# Shaping a Nanobody to a Helical Plant Protein

A tyrosine sits on a helix at the heart of this binding site, among methionines, isoleucines and glutamines. It belongs to our target, the No apical meristem-associated C-terminal domain-containing protein from Dichanthelium oligosanthes, and the binder is a nanobody (VHH). All structures and outcomes here are computed predictions, untested by experiment.

Target sequence: MKVSDEWRQDFQRKIELKEKAVQQVDREYALRERDMDYKIMMTNTDNLNPAQRQYIMMQQTEILRKFGINDRPS

Starting nanobody: QVQLQESGGGLVAAGGSLRLSCAASGNISSIQLVGWYRQAPGKERELVASITSGGLTNYADSVKGRFTISRDNAKNTVYLAMASLKPEDTAVYYCAAASDLESVLAMLGGEGADYWGQGTQVTVSS

Computed backbone of the complex, before any changes:
Amino acid sequence: MKVSDEWRQDFQRKIELKEKAVQQVDREYALRERDMDYKIMMTNTDNLNPAQRQYIMMQQTEILRKFGINDRPS
Amino acid sequence: QVQLQESGGGLVAAGGSLRLSCAASGNISSIQLVGWYRQAPGKERELVASITSGGLTNYADSVKGRFTISRDNAKNTVYLAMASLKPEDTAVYYCAAASDLESVLAMLGGEGADYWGQGTQVTVSS
Repeated sequence: MKVSDEWRQDFQRKIELKEKAVQQVDREYALRERDMDYKIMMTNTDNLNPAQRQYIMMQQTEILRKFGINDRPS
Repeated sequence: QVQLQESGGGLVAAGGSLRLSCAASGNISSIQLVGWYRQAPGKERELVASITSGGLTNYADSVKGRFTISRDNAKNTVYLAMASLKPEDTAVYYCAAASDLESVLAMLGGEGADYWGQGTQVTVSS
């Protein structure tokens, strides 16, 4: 009885701390990814060489796929 | 802060092969592009090969079909496998890396990088 109560409380506390840490890390990654995505989508490809253009276009395609823009009814 | 350590250079006969290694340490999660430059005596530095964090590769025309860039994420290491080596491949080879969009574009334009290794000499004898 005593052991099960202490274990349950400690386990619950550890889960809550882990969830909080994961949420903070997820938020930081999302903000960084959003900023990178905006920069990629706003890149002017007119003055890029073939390797640079391929990189940007592939990244832009992945961003559009990630947001499901290709799935929208047209 | 990213540190790059090259290895694998040396002397090899024409037609031979070498594999260069570039081990990365420090804040490596930020790296978006790793590449190899080379500089022969009296010549400008040129980008030879590059690989993105997503695995997209690019090669200079002079090495296509002979050189292969690859990466081992478990070891944080990028390799340049060089085959059918020619005397004109003789140069100091530098590993380089970029962490943001502006630097990636600069590297792919052959201009420069955020981080550089010390260089490793490759000499191909005829």

Numbering runs sequentially along each chain rather than by an antibody scheme. Every replacement is made in the binder's running best, at first the starting design.

Of the starting binder's three recognition loops, CDR1 rests Gln32 on target Met36, while CDR2 sets Thr52 against target Tyr55 and Leu56 against target Gln54 and Met58. In CDR3, Leu101 covers target Met36, Lys39 and Ile40, and Val104, Leu105 and Leu108 gather around target Gln52 and Tyr55.

## 1. G109F

Problem: Is G109F, in CDR3, likely to hurt the interaction with the target?

Solution: Yes, it is predicted to hurt badly. Binder Gly109 only grazes target Asn49 and Gln52, and with phenylalanine there, no reliable binding pose emerges. Glycine fits tight spaces and allows unusual backbone angles, either of which may matter here.

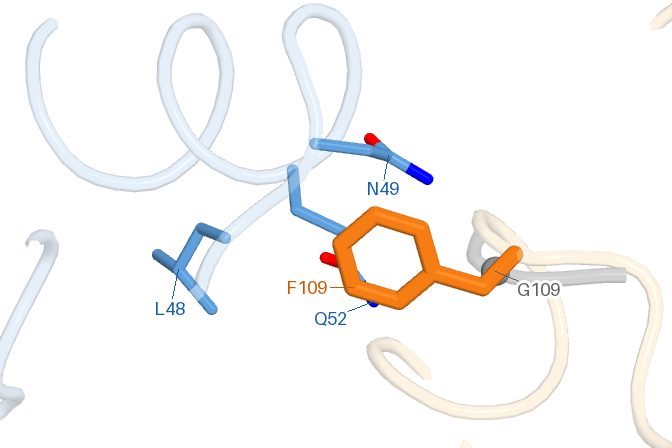
G109F overlaid on the earlier pose near target Leu48, Asn49 and Gln52, with the old side chain gray, the new one orange and target residues blue. Throughout, dashed lines are the polar contacts of just the one model drawn; the text counts only contacts that most of the models share.

## 2. L56V

Problem: Can the L56V mutant, altered in CDR2, out-bind the running best?

Solution: No, it ties in the predictions and is not kept. Binder Leu56 lies against target Gln54 and Met58, whereas the shorter valine reaches only Met58. Retaining that hydrophobic contact may be enough to hold level.

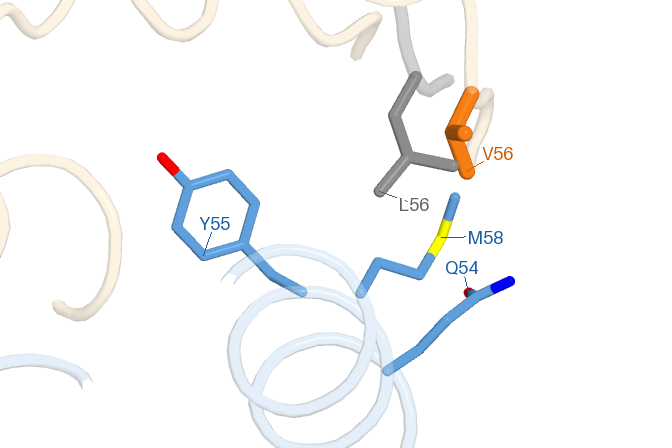
L56V beside target Gln54, Tyr55 and Met58.

## 3. L105S and G109Q

Problem: L105S with G109Q, both in CDR3: good idea or bad idea for binding?

Solution: Bad idea; predicted binding drops sharply. Binder Leu105 nestles against target Gln52 and Ile56, and its backbone hydrogen-bonds to Gln52. Serine removes most of that nonpolar surface while glutamine adds bulk at 109. The mutant has no dependable pose, and either replacement could be responsible.

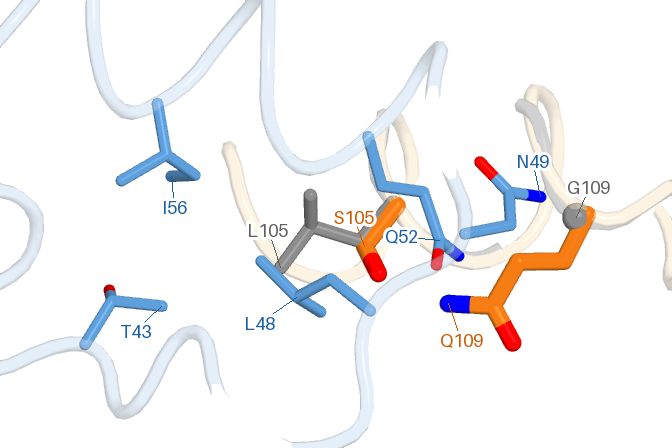
L105S and G109Q overlaid on the earlier pose near target Asn49, Gln52 and Ile56.

## 4. S29T and L105T

Problem: Are S29T in CDR1 and L105T in CDR3 likely to hurt the interaction?

Solution: Yes, the pair is expected to weaken it, and the binder's placement becomes uncertain. Binder Ser29 merely brushes target Arg32, while Leu105 is well seated on target Gln52 and Ile56. The shorter, more polar threonine at 105 is the likelier cause, though neither replacement is tried alone.

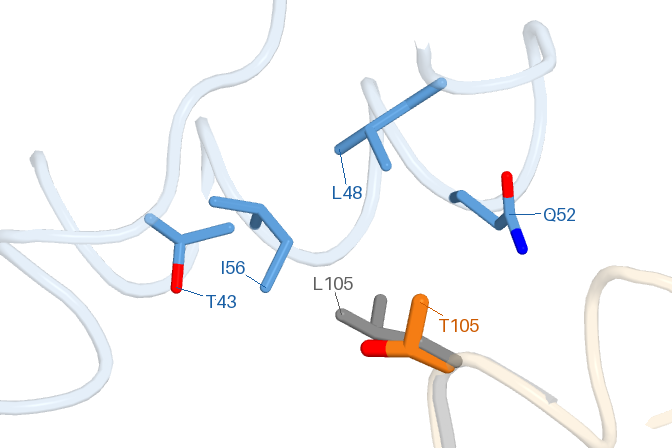
L105T near target Thr43, Leu48, Gln52 and Ile56.

## 5. T52W

Problem: Can T52W, in CDR2, out-bind the running best?

Solution: No, it is predicted to fall far short. Binder Thr52 touches target Tyr55, but the tryptophan mutant settles into no convincing pose. Aromatic rings often stack well, yet this gap probably has no room for one so large.

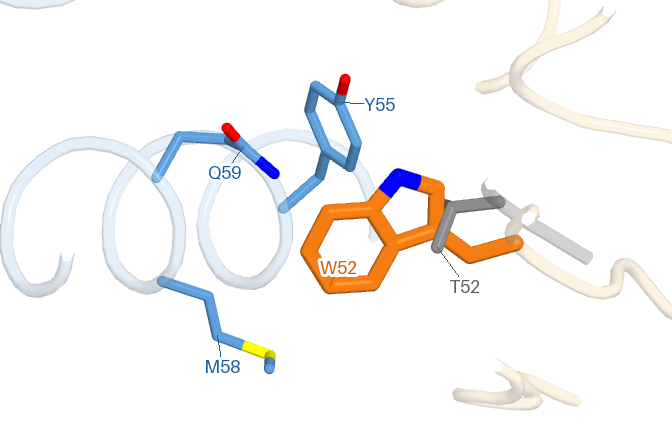
T52W beside target Tyr55, Met58 and Gln59.

## 6. L105S and L108H

Problem: Is pairing L105S with L108H in CDR3 a good or bad idea?

Solution: A bad one, with a large predicted loss. Binder Leu108 fits against target Ala51, Gln52 and Tyr55, with a backbone hydrogen bond to target Asn49. Making it and Leu105 polar plausibly strips the loop of its hydrophobic grip. No clear pose remains, and their shares of the loss cannot be separated.

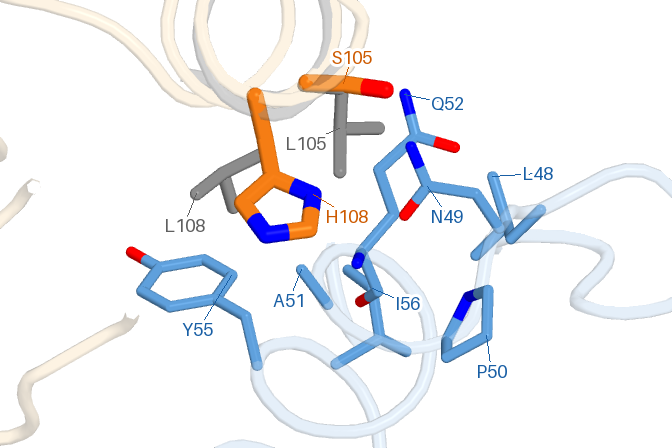
L105S and L108H overlaid on the earlier pose near target Asn49, Ala51, Gln52, Tyr55 and Ile56.

## 7. L108T

Problem: Is L108T alone likely to hurt the interaction?

Solution: Yes, the modelled harm is severe, and the pose becomes unreliable. Threonine keeps the backbone atoms that bond to target Asn49, but probably cannot cover target Ala51 and Tyr55 as leucine does. The side chain itself evidently matters.

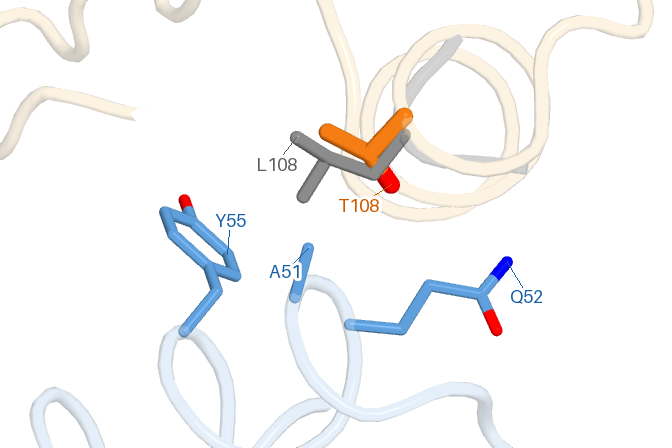
L108T overlaid on the earlier pose near target Ala51, Gln52 and Tyr55.

## 8. N58E

Problem: Can N58E, in CDR2, out-bind the running best?

Solution: No, the computed result is a tie, so asparagine stays. Binder Asn58 skims target Ala51 and Gln54, while the longer glutamate leans on Ala51. Its charge finds no partner, which may explain why closer contact brings no gain.

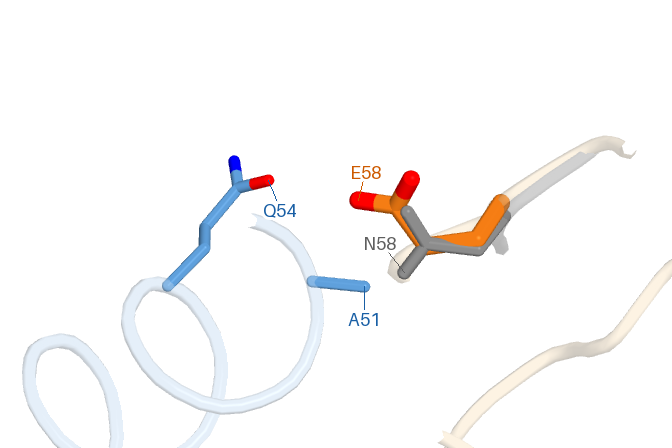
N58E beside target Ala51 and Gln54.

## 9. L108E

Problem: L108E, in CDR3: good idea or bad idea?

Solution: Bad idea; expected affinity plunges, and no trustworthy pose is found. The leucine's neighbours, target Ala51, Gln52 and Tyr55, are all uncharged. Burying a carboxylate among them would likely cost it its surrounding water with little in return.

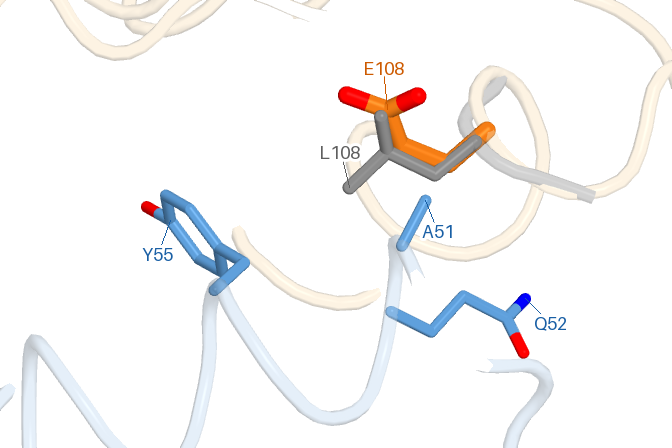
L108E overlaid on the earlier pose near target Ala51, Gln52 and Tyr55.

## 10. S29Q

Problem: Is S29Q, in CDR1, likely to hurt the interaction?

Solution: No, predicted binding stays about the same, and serine is retained. Binder Ser29 has only a glancing contact with target Arg32, and glutamine makes no lasting contact at all. There seems to be little to lose here.

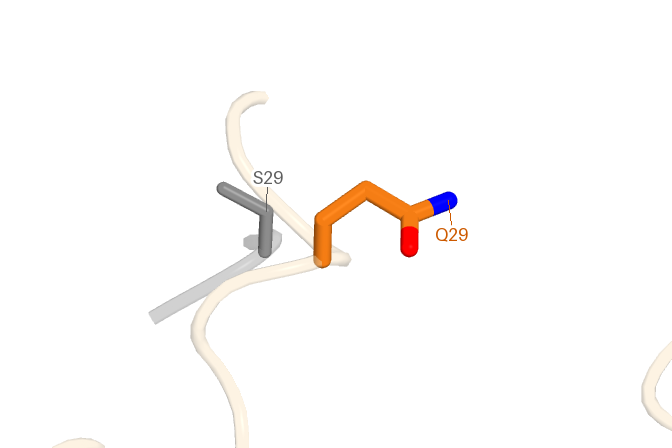
S29Q, with no target residue close enough to be drawn.

## 11. T52S

Problem: Can T52S, in CDR2, out-bind the running best?

Solution: Yes, it is predicted to, and it becomes the running best. Serine rests on target Tyr55 just as threonine does, so the contacts do not explain the gain. Shedding a methyl group may ease a tight fit, consistent with the loss seen for tryptophan.

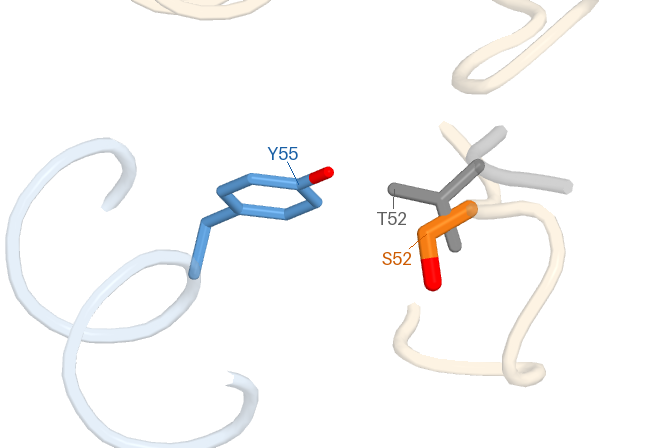
T52S beside target Tyr55.

## 12. L108F and G109P

Problem: Are L108F and G109P together in CDR3 a good or bad idea?

Solution: A bad idea, with far weaker predicted binding and no settled pose. Phenylalanine is hydrophobic but may be too broad for leucine's place against target Ala51 and Tyr55, while proline restricts the backbone where glycine leaves it free. The pair cannot tell us whether phenylalanine alone would fit.

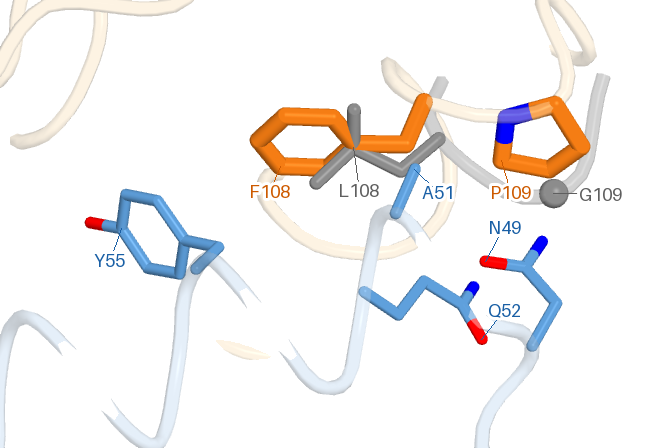
L108F and G109P near target Asn49, Ala51, Gln52 and Tyr55.

## 13. L108S and G109H

Problem: Are L108S and G109H likely to hurt the interaction?

Solution: Yes, they are expected to hurt greatly, leaving the pose in doubt. Serine offers little to pack on target Ala51 and Tyr55, and histidine may crowd target Asn49 and Gln52. Both positions have proved sensitive alone, so either could be the cause.

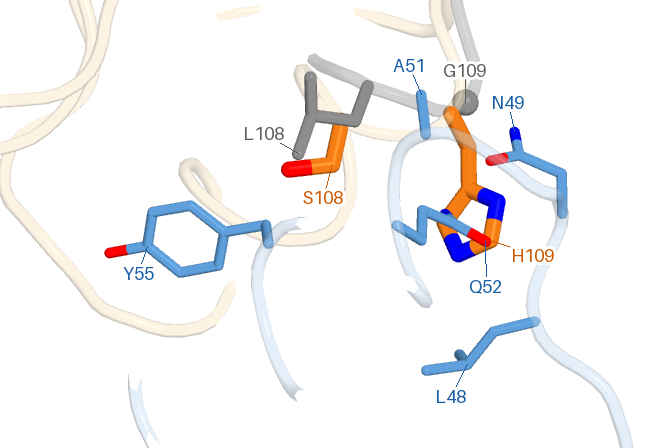
L108S and G109H overlaid on the earlier pose near target Asn49, Ala51, Gln52 and Tyr55.

## 14. G55S and L56F

Problem: Can G55S with L56F, both in CDR2, out-bind the running best?

Solution: Yes, the predictions say it can, and both join T52S in the running best. Binder Ser55 lightly touches target Met58, where glycine has no steady contact. Binder Phe56 covers target Gln54, Tyr55 and Met58, as Leu56 does in the T52S design, while binder Ser52 loses its contact with Tyr55. A flat ring may suit the tyrosine and methionine better, but neither replacement can take sole credit.

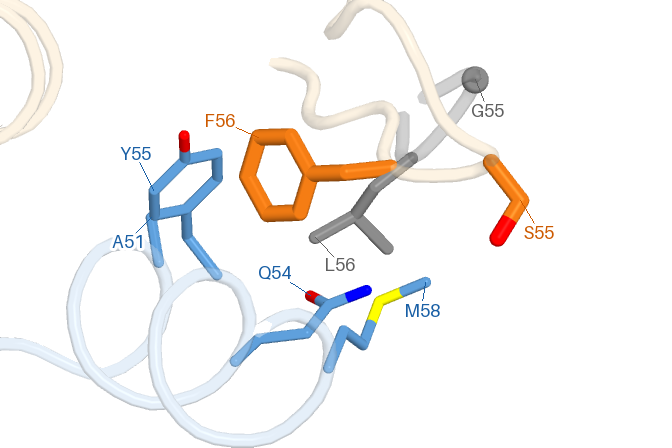
G55S and L56F near target Ala51, Gln54, Tyr55 and Met58.

## 15. L105R

Problem: L105R, in CDR3: good idea or bad idea?

Solution: Bad idea; modelled binding falls steeply, with no credible pose. Arginine brings extra length and a positive charge to leucine's place against target Gln52 and Ile56. Neither can balance that charge, which probably makes it costly to bury.

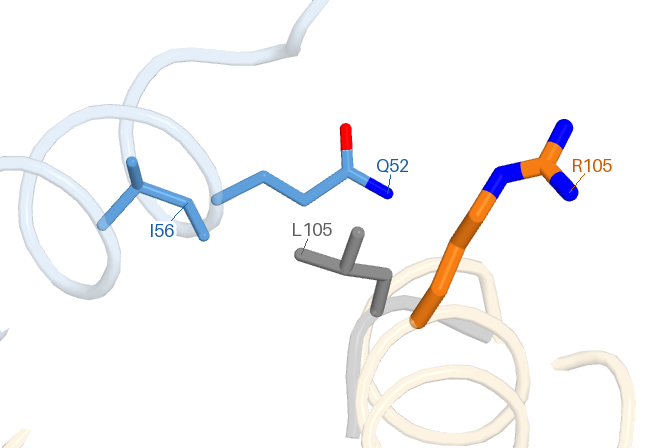
L105R overlaid on the earlier pose near target Gln52 and Ile56.

## 16. G109K

Problem: Is G109K, in CDR3, likely to hurt the interaction?

Solution: Yes, a heavy loss is predicted, and the binder cannot be placed reliably. Flexible, charged lysine fares like aromatic phenylalanine beside target Asn49 and Gln52. That points to a need for glycine's small size or backbone freedom, however faint its contacts.

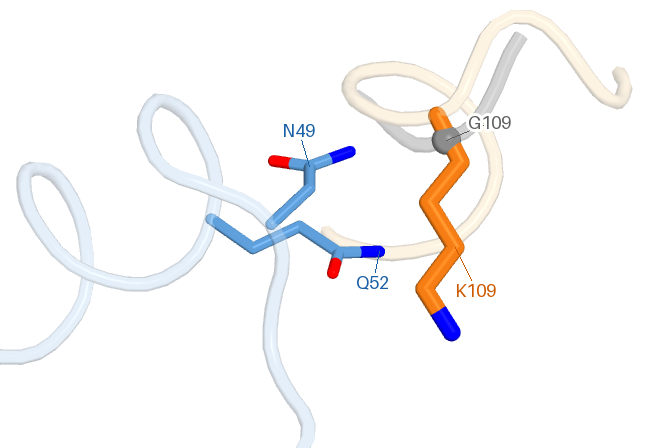
G109K overlaid on the earlier pose near target Asn49 and Gln52.

## 17. L105G

Problem: Can L105G, in CDR3, out-bind the running best?

Solution: No, it falls well short in the predictions and yields no firm pose. Glycine removes the side chain that meets target Gln52 and Ile56, and may also loosen the loop. Taken with the arginine result, this suggests the position needs a nonpolar group of about leucine's size.

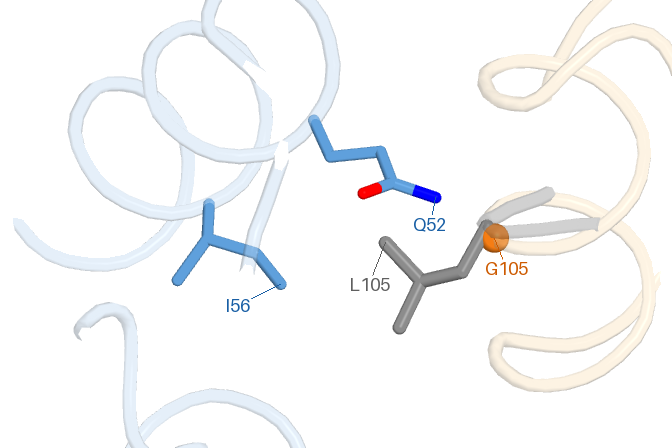
L105G overlaid on the earlier pose near target Gln52 and Ile56.

## 18. S29R

Problem: Is S29R, in CDR1, a good or bad idea?

Solution: Good idea; predicted affinity rises, and the replacement is kept. In the running best, binder Ser29 only grazes target Tyr29. Arginine lies along that tyrosine and forms a salt bridge with target Asp26, while binder Asn27 gains a hydrogen bond to the same tyrosine. Since long but neutral glutamine earlier brought no gain, the charge probably matters as well as the reach.

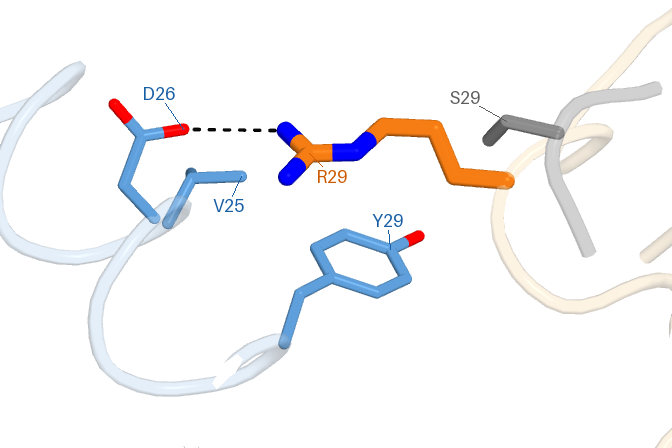
S29R beside target Val25, Asp26 and Tyr29.

## What the target wants from a binder

The overall best carries S29R, T52S, G55S and L56F. It is predicted to bind far better than the starting design, though confidence in its modelled interface is moderate.

Final nanobody: QVQLQESGGGLVAAGGSLRLSCAASGNIRSIQLVGWYRQAPGKERELVASISSGSFTNYADSVKGRFTISRDNAKNTVYLAMASLKPEDTAVYYCAAASDLESVLAMLGGEGADYWGQGTQVTVSS

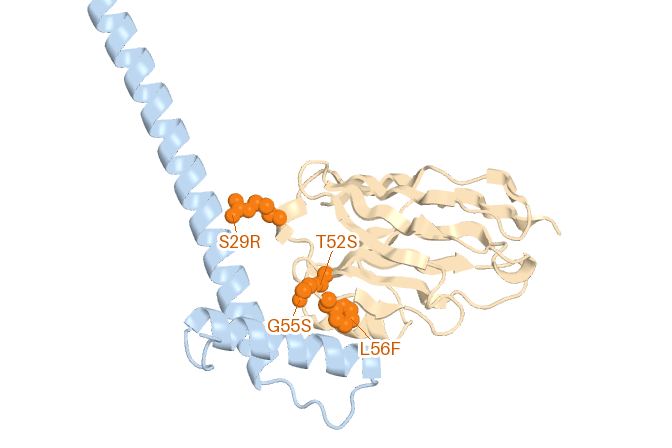
The final complex, with the target pale blue, the binder pale orange and side chains that differ from the start as orange spheres.

The predictions favor a hydrophobic CDR3, with binder Leu105 against target Gln52 and Ile56, Leu108 against target Ala51, Gln52 and Tyr55, and backbone hydrogen bonds to target Gln52 and Asn49. Binder Leu101 and Gln32 on target Met36, and Val104 on target Tyr55, complete this surface, though none of them is varied here.

Around that core, the predictions favor a small serine at binder position 52, Ser55 paired with an aromatic Phe56 over target Tyr55 and Met58, and a long, positive side chain at binder position 29 that reaches target Asp26. They disfavor shrinking either leucine at 105 and 108 or making it polar or charged, placing a bulky ring at binder position 52, and giving up Gly109.